# Side-chain replacements in a minibinder against an Abiotrophia glyoxalase family protein

The target was a glyoxalase family protein from Abiotrophia, possibly one domain of it, and the binder was a helical miniprotein of 93 residues.

Target sequence: MMYQETFDLESVTLNVINLPYMVAFYQQALGMAILEESPERVGLGVQGSDRPLLYLEAVAAPQESQARYGLYHVAYLLPSREDLGTFLVHAIKQALPLIGASDHGYSEAIYLEDPEGNGIEVYRDKPISQWEIEPDGRIPGVTLEMDGQGVYDSAKPLDGPYKMPEGSRIGHIHLSVQDSKRAAVWWNQVLGMETKFQMSSAAWMSSGTYHHQLAANQWAGSRLAPQEPDQAGLKHFSIVASSPQEEAAIVSRAQDLGAQAQDLAGGWQVTDSNGISLVLRSL

Starting binder sequence: MSKKEEKKEFKEKMEELKKMVKTLDPEQREDVDKLAEQMQKTYEAYRKGDIPKLAKEAKELKELIKKFVPEYAEALPPILFLIFKIVRFFRFF

Folding the sequences together gives this model.
Amino acid sequence: MMYQETFDLESVTLNVINLPYMVAFYQQALGMAILEESPERVGLGVQGSDRPLLYLEAVAAPQESQARYGLYHVAYLLPSREDLGTFLVHAIKQALPLIGASDHGYSEAIYLEDPEGNGIEVYRDKPISQWEIEPDGRIPGVTLEMDGQGVYDSAKPLDGPYKMPEGSRIGHIHLSVQDSKRAAVWWNQVLGMETKFQMSSAAWMSSGTYHHQLAANQWAGSRLAPQEPDQAGLKHFSIVASSPQEEAAIVSRAQDLGAQAQDLAGGWQVTDSNGISLVLRSL
Amino acid sequence: MSKKEEKKEFKEKMEELKKMVKTLDPEQREDVDKLAEQMQKTYEAYRKGDIPKLAKEAKELKELIKKFVPEYAEALPPILFLIFKIVRFFRFF
């Protein structure tokens, strides 16, 4: 835990309508490998890793026609600027549906969506010595022009199918919620986080000194339905607590806030008022 | 950046985009005009703070970008980079 974090983001699980198509998309677009496979569930990640970053799970019933809170985007952290450049060259050549890119001061990030509309960020961090950290530990995010040519020109040669680089991980997860201030209070309390940056409609949080592990925005409005376990979109995100004691503390704090905590074999599931579920374990 | 500087920059980048596409594909004016019109609508909703309208216009803009980018980005990557600069105001955050 490089940034004094008390938990790591392990994986995201999405409920999907078209499992084969979505698996093919993540293999092509992000260069993920199939690490686990069954008829209704596929685990994807870095080739040669023993743990998926992304699980895709087929929903058994047709999706209801109702907008729901849940996932805004999953952010995949690449090890270097050169890896981001290699991704950008790949994305251009494959005509991937890129929708934006920004320099956030602490990072350079590229945005796209999967075929079912789930947001994807692919990014690299600048060295921490280049971050603008305020005396109180706040790390304001900005939206500057990304040096697209510089990123593009940094690319490594591609001599075969694009593969997600070794060392890639989930860097942060951004949620779509009813009320971003209430969600920030709730998730900060449950996960032992502090807000690093906030706007009237969004918050960015971490449990240590990283710029953010979790973010939440209310940009979809106050009238969406909560997420449900059998509906397309975010099923849950998964974390590894730094210790069994921290795992127990997270569960206790969630229960103190009135959340349901379900005992699972080897861990726990906790769900917020937006229907957003956390699965947690410890080593 | 002030609101006045932001508006000037947006207008200048929009004109640059039109020039670049004209150089590469002079017969595609209608497609560029549609993209530019949608960028303008989205920018105006952003400036007004009209969240419902911004969400609607940004959705339309994303669809046009997804159609436009594959046509030109490989042949001239600076077009893509310019689009990125323009849309950063609309906040995909």

The target site spanned helices (including I92, K93, G148, Q149 and Y152), strands (including I99 to S102, E113 and W204) and loops (including A95 to L98, T143 to E145 and W219). Structures and binding changes alike came from modelling each variant, and none was measured. Every mutant was built on the working design, the best binder so far, and compared with it.

## 1. F84S and K85N

In binder helix 4, F84 lay against target L98, G100 and A101, and K85 against E145. Predicted affinity fell sharply, and the mutant was discarded. No reliable binding arrangement emerged, perhaps because small polar side chains could not cover the same surface.

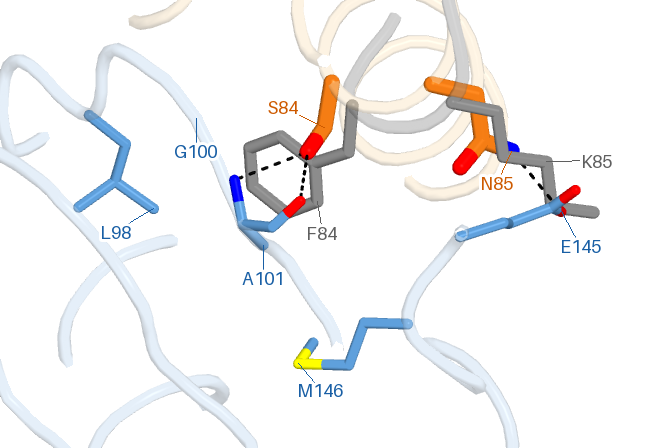
F84S and K85N near target L98, G100, A101 and E145, with old side chains gray, new ones orange and target residues blue. Dashes in these pictures mark polar contacts in a single prediction; the description keeps to bonds found in a majority of the models.

## 2. K66N and F93L

K66, in binder helix 3, touched target P97 and I99 and formed a salt bridge with E113, while the binder's terminal F93 met M199 and W219. The pair was predicted to be severely damaging and was dropped. N66 retained only P97, and L93 merely grazed W219. Binder R88 gained a hydrogen bond to the T143 backbone, but the lost charge pairing and packing probably outweighed it.

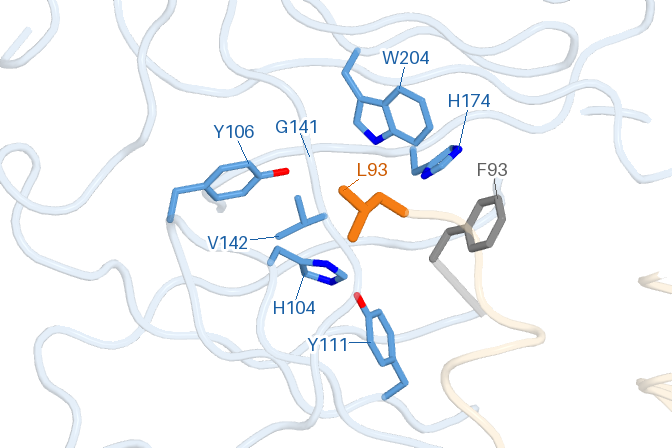
F93L near target H104, Y111, H174 and W204.

## 3. I51M and R88T

Binder I51, in helix 3, scarcely reached target W219. R88, in helix 4, lay along target T143 to E145 and paired with the E145 carboxylate. The mutant came out ahead in the prediction and became the working design.

M51 rested on W219. T88 gave up the salt bridge, kept T143 and L144, and hydrogen-bonded to target S102 and the A101 backbone, while binder R91 reached T143. A shorter residue beside the strand, better coverage of the tryptophan, or both may have helped.

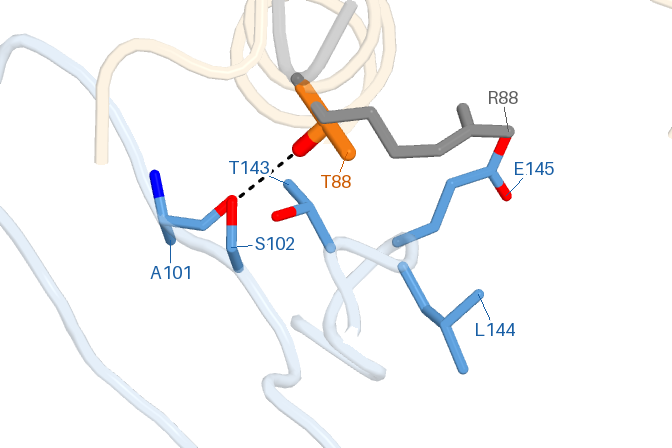
R88T near target A101, S102 and T143 to E145.

## 4. P70Y and F92P

P70, in binder helix 3, contacted target A95, and F92, in the binder's tail, made a backbone hydrogen bond to Y72. Predicted affinity rose, and both replacements were carried forward.

Y70 stayed on A95, while P92 lay against W219, a plausible fit because proline rings stack well on aromatic faces. Binder K66, V69 and E74 also gained packing on target E113, A95 and K93, respectively, so improved seating of helix 3 may have contributed.

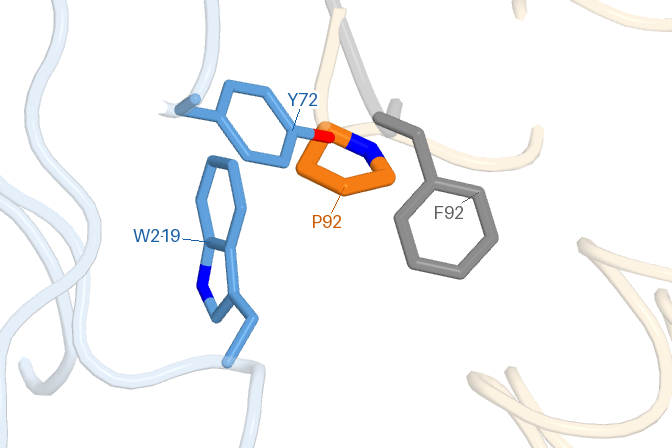
F92P near target Y72 and W219.

## 5. K13Y and F84D

K13, in binder helix 1, formed a salt bridge with target E145, and F84 covered G100 and A101. This mutant came out far behind in the prediction and was rejected. Its placement was uncertain. Removing a charge pair and putting a carboxylate against a largely nonpolar patch were both possible causes.

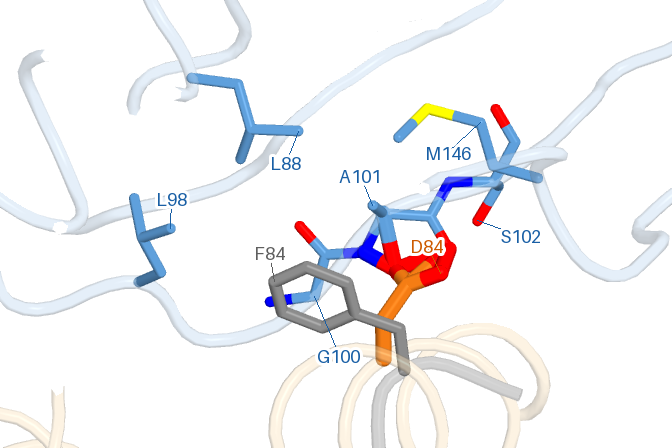
F84D near target L98, G100, A101 and S102.

## 6. E9Q and T88S

E9, in binder helix 1, sat near the like-charged target E145, and T88 hydrogen-bonded to A101 and S102. The replacements were predicted to be tolerated, without gain, and were not adopted. Q9 had no steady contact, and S88 only brushed its target neighbours. The threonine's hydrogen bonds appeared dispensable, unless relief of repulsion offset their loss.

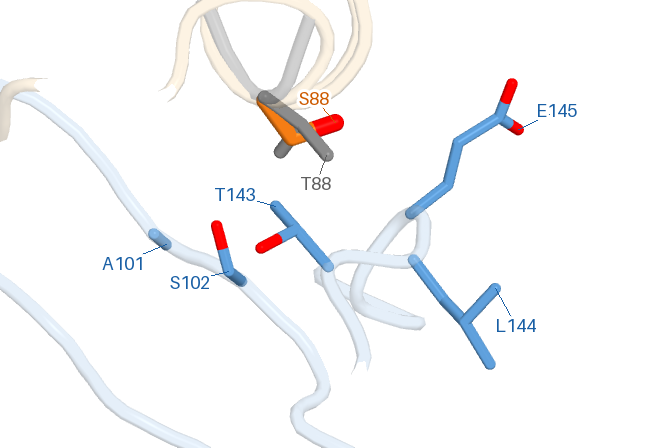
T88S near target A101, S102 and T143 to E145.

## 7. K13R and P77L

Binder K13 paired with target E145, while P77, early in helix 4, no longer had a steady contact. The combination was predicted to boost binding and became the working design.

R13 preserved the salt bridge, and L77 packed against target I92 and Y152. Binder E74 also reached I92, and E9 was no longer close to E145. The added hydrophobic packing was a plausible cause, although neither replacement was tested alone.

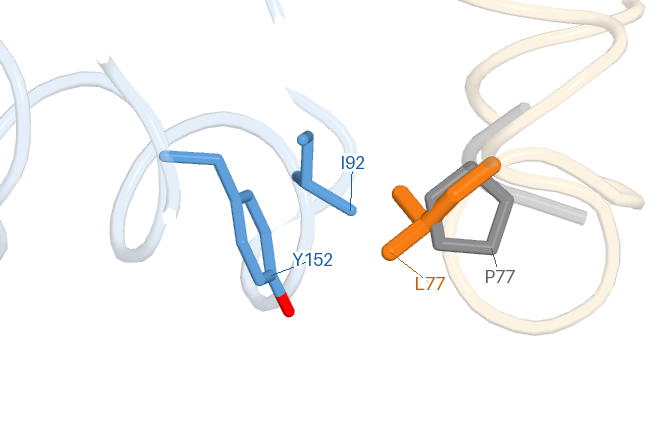
P77L near target I92 and Y152.

## 8. E9L and P78L

Neither binder E9 nor P78, in helix 4, touched the target consistently. Predicted affinity held level, and the working design stood. L9 grazed target E145 and L78 grazed Q149, probably burying too little surface to matter.

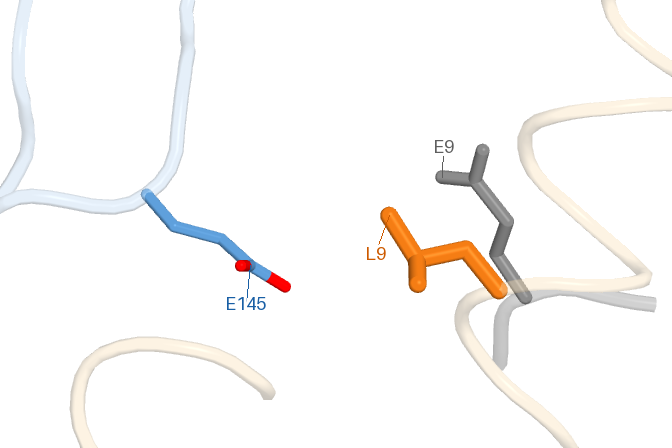
E9L near target E145.

## 9. E9L and Y43F

E9L was next paired with a replacement of Y43, in binder helix 2, which also lacked steady target contact. The prediction was essentially unchanged, and neither was kept. L9 barely met target E145 and F43 stayed clear, consistent with peripheral roles.

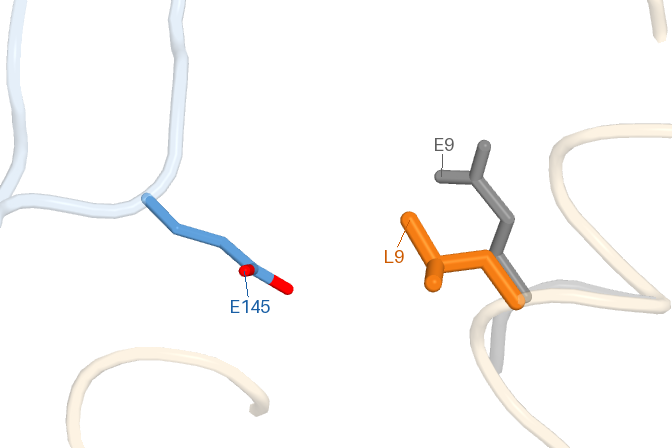
E9L beside target E145.

## 10. K7R and F81L

K7, in binder helix 1, had no steady partner, whereas F81, in helix 4, lay on target G148, Q149 and Y152. The mutant drew level in the prediction and was set aside. R7 remained off the interface. L81 kept G148 and Q149 but lost Y152, and binder L77 lost I92, suggesting that this patch could spare some packing.

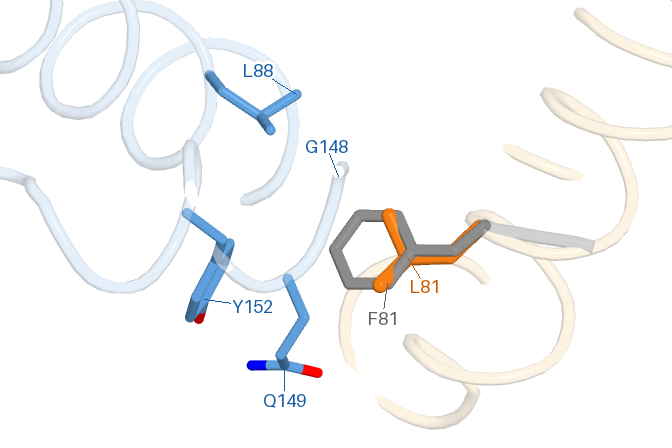
F81L near target G148, Q149 and Y152.

## 11. K66H and K85L

Binder K66 lay across target P97 and I99 and paired with E113, while K85 rested against E145. Their replacement was predicted to diminish binding greatly, so both lysines stayed. The model gave no dependable docking. Losing positive charge beside either target glutamate could have been responsible.

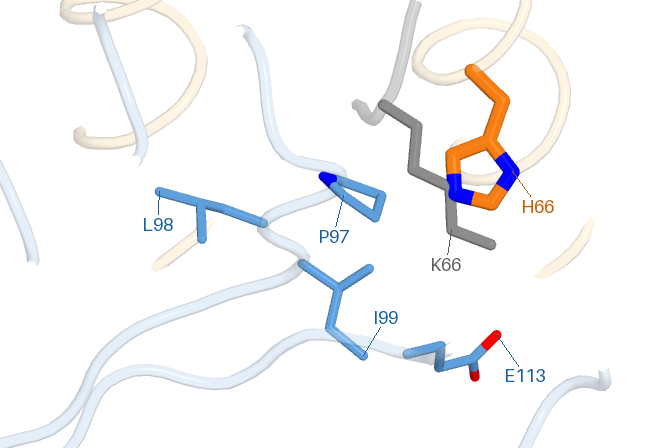
K66H near target P97, L98, I99 and E113.

## 12. L77A and F84M

Binder L77 contacted target I92 and Y152, and F84 covered G100 and A101. Predicted affinity fell steeply, and the mutant was discarded.

A77 made no steady contact, although M84 still reached G100 and A101. Binder V69 lost target L98, E74 lost I92 while F81 gained it, and E9 again approached E145. The shortened side chain at 77, the missing ring at 84, or both probably loosened the fit.

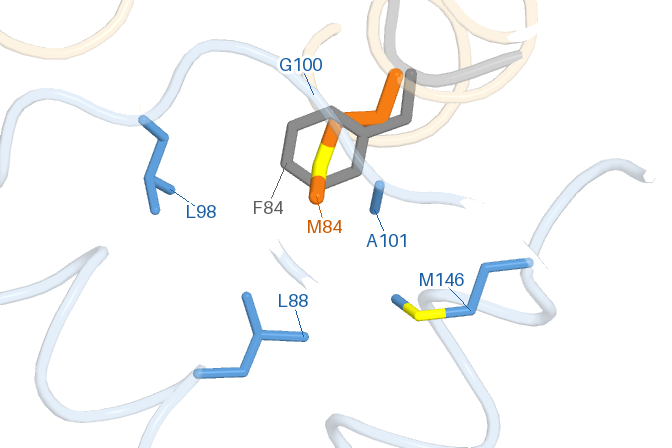
F84M near target L98, G100 and A101.

## 13. E60K and R91I

E60, in binder helix 3, had no steady contact, and R91, in the tail, only skimmed target I99 and T143. The pair was predicted to be neutral and was not retained. Neither new residue engaged the target, which likely explained the indifference. Binder F81 and F84 gained target L88 and L98, respectively, while E9 neared E145.

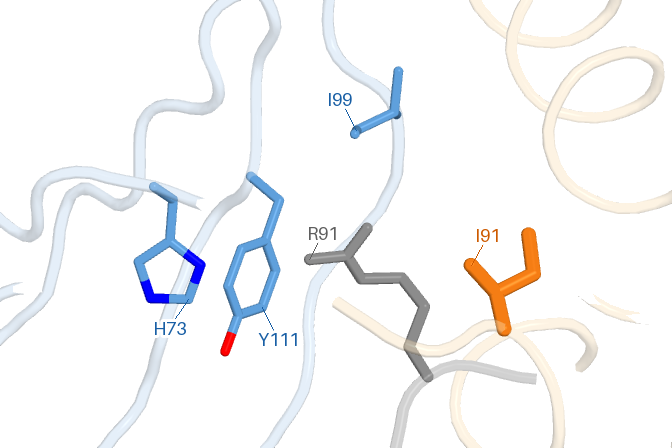
R91I near target H73, I99 and Y111.

## 14. Y70L and F81W

Binder Y70 now barely touched target A95, while F81 lay on G148, Q149 and Y152. The mutant came out about even in the prediction, leaving the working design in place. L70 packed on A95. W81 kept the old partners, added target L88 and I92, and hydrogen-bonded to Q149. The contacts did not explain the lack of gain.

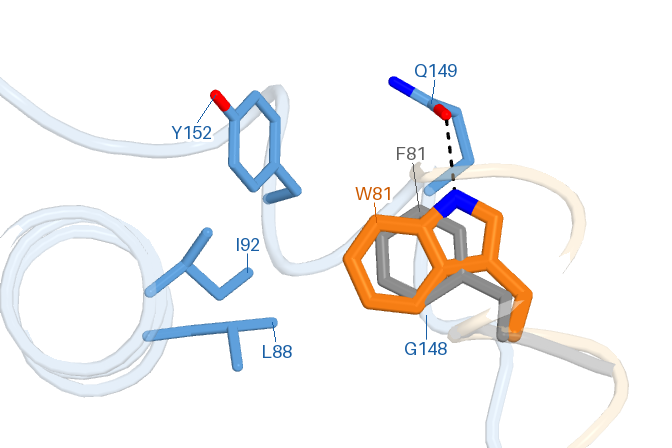
F81W near target L88, I92, G148, Q149 and Y152.

## 15. E74D and F84L

E74, in binder helix 3, lay against target I92 and K93, and F84 against G100 and A101. The replacements were predicted to be damaging and were dropped.

Both new residues kept those partners, and D74 added a salt bridge to K93, but binder I65 lost target I99. Leucine may have covered the glycine and alanine less well than a flat ring, though D74 could not be excluded as the cause.

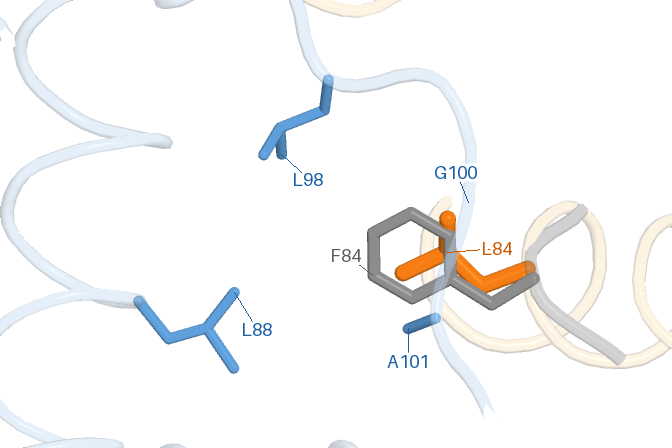
F84L near target L98, G100 and A101.

## 16. F81L and R91I

Binder F81 contacted target G148, Q149 and Y152, while R91 grazed I99 and T143. Predicted affinity hardly moved, and the working design was retained. L81 lost Y152, and I91 had no steady partner. Among other shifts, binder K62 lost its salt bridge to target E113 and F84 gained L98. Such small changes may have cancelled out.

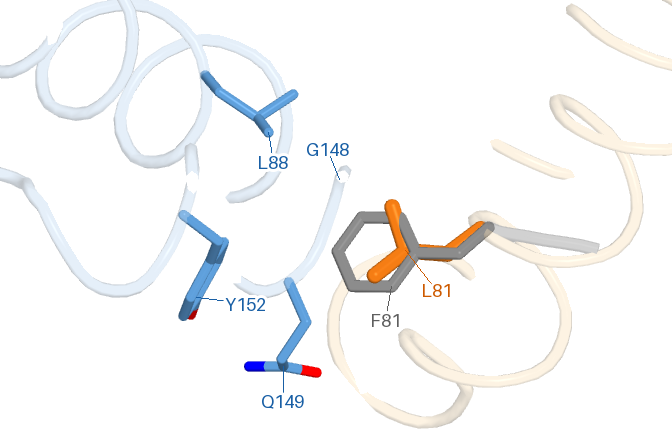
F81L beside target L88, G148, Q149 and Y152.

## 17. T88S and R91I

Binder T88 hydrogen-bonded to target A101 and S102, and R91 lay at the interface's edge. This pair was predicted to be tolerated but offered no advantage and was not kept. S88 made only glancing contacts, I91 had no steady ones, and binder K62 lost its salt bridge to target E113. Neither threonine's hydrogen bonds nor that bridge appeared essential.

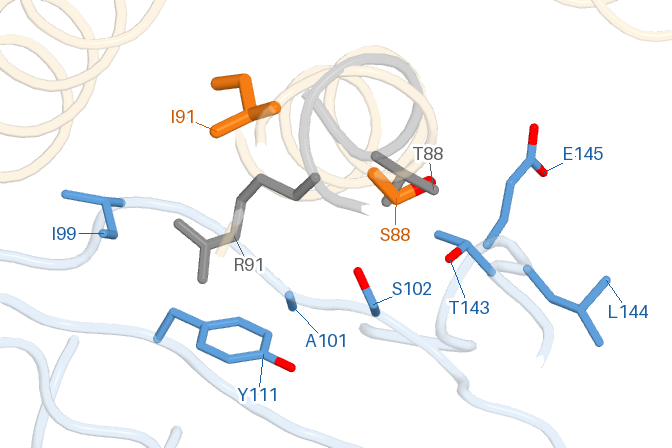
T88S and R91I near target I99, A101, S102 and T143 to E145.

## What the predictions favored

The best design carried K13R, I51M, P70Y, P77L, R88T and F92P. It came out far ahead of the start in the prediction, with a confidently modelled interface.

Final binder sequence: MSKKEEKKEFKERMEELKKMVKTLDPEQREDVDKLAEQMQKTYEAYRKGDMPKLAKEAKELKELIKKFVYEYAEALLPILFLIFKIVTFFRPF

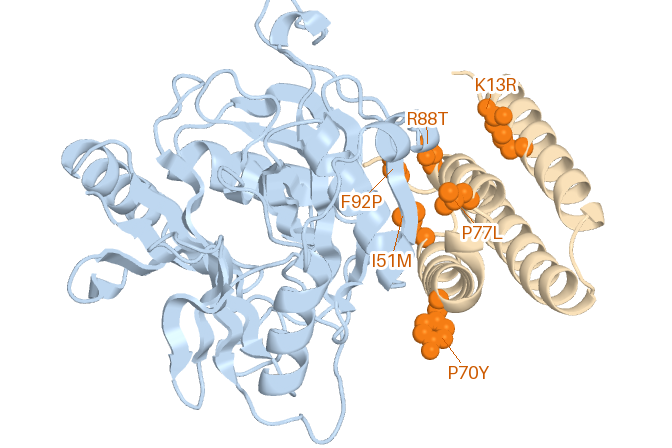
The final complex, with the target pale blue, the binder pale orange and side chains that differ from the start as orange spheres.

Binder helices 3 and 4 carried most of the interface. The predictions favored phenylalanine at binder position 84, over target G100 and A101, and leucine at 77, against I92 and Y152. They also favored long, positively charged side chains, with K66 at target E113, and R13 and K85 at E145. In the best design, binder M51 and P92 covered target W219, and F93 met W204.

Binder position 88 suited a small hydroxyl-bearing residue, and 81 accepted leucine, phenylalanine or tryptophan. Replacements at 7, 9, 43, 60, 78 and 91 made little predicted difference.

Every mutant that replaced binder F84, K66 or K85, or shortened L77, came out behind in the prediction. Because replacements came in pairs, individual blame remained uncertain, but the predictions favored leaving these residues intact, and especially avoiding small polar or acidic side chains at 84.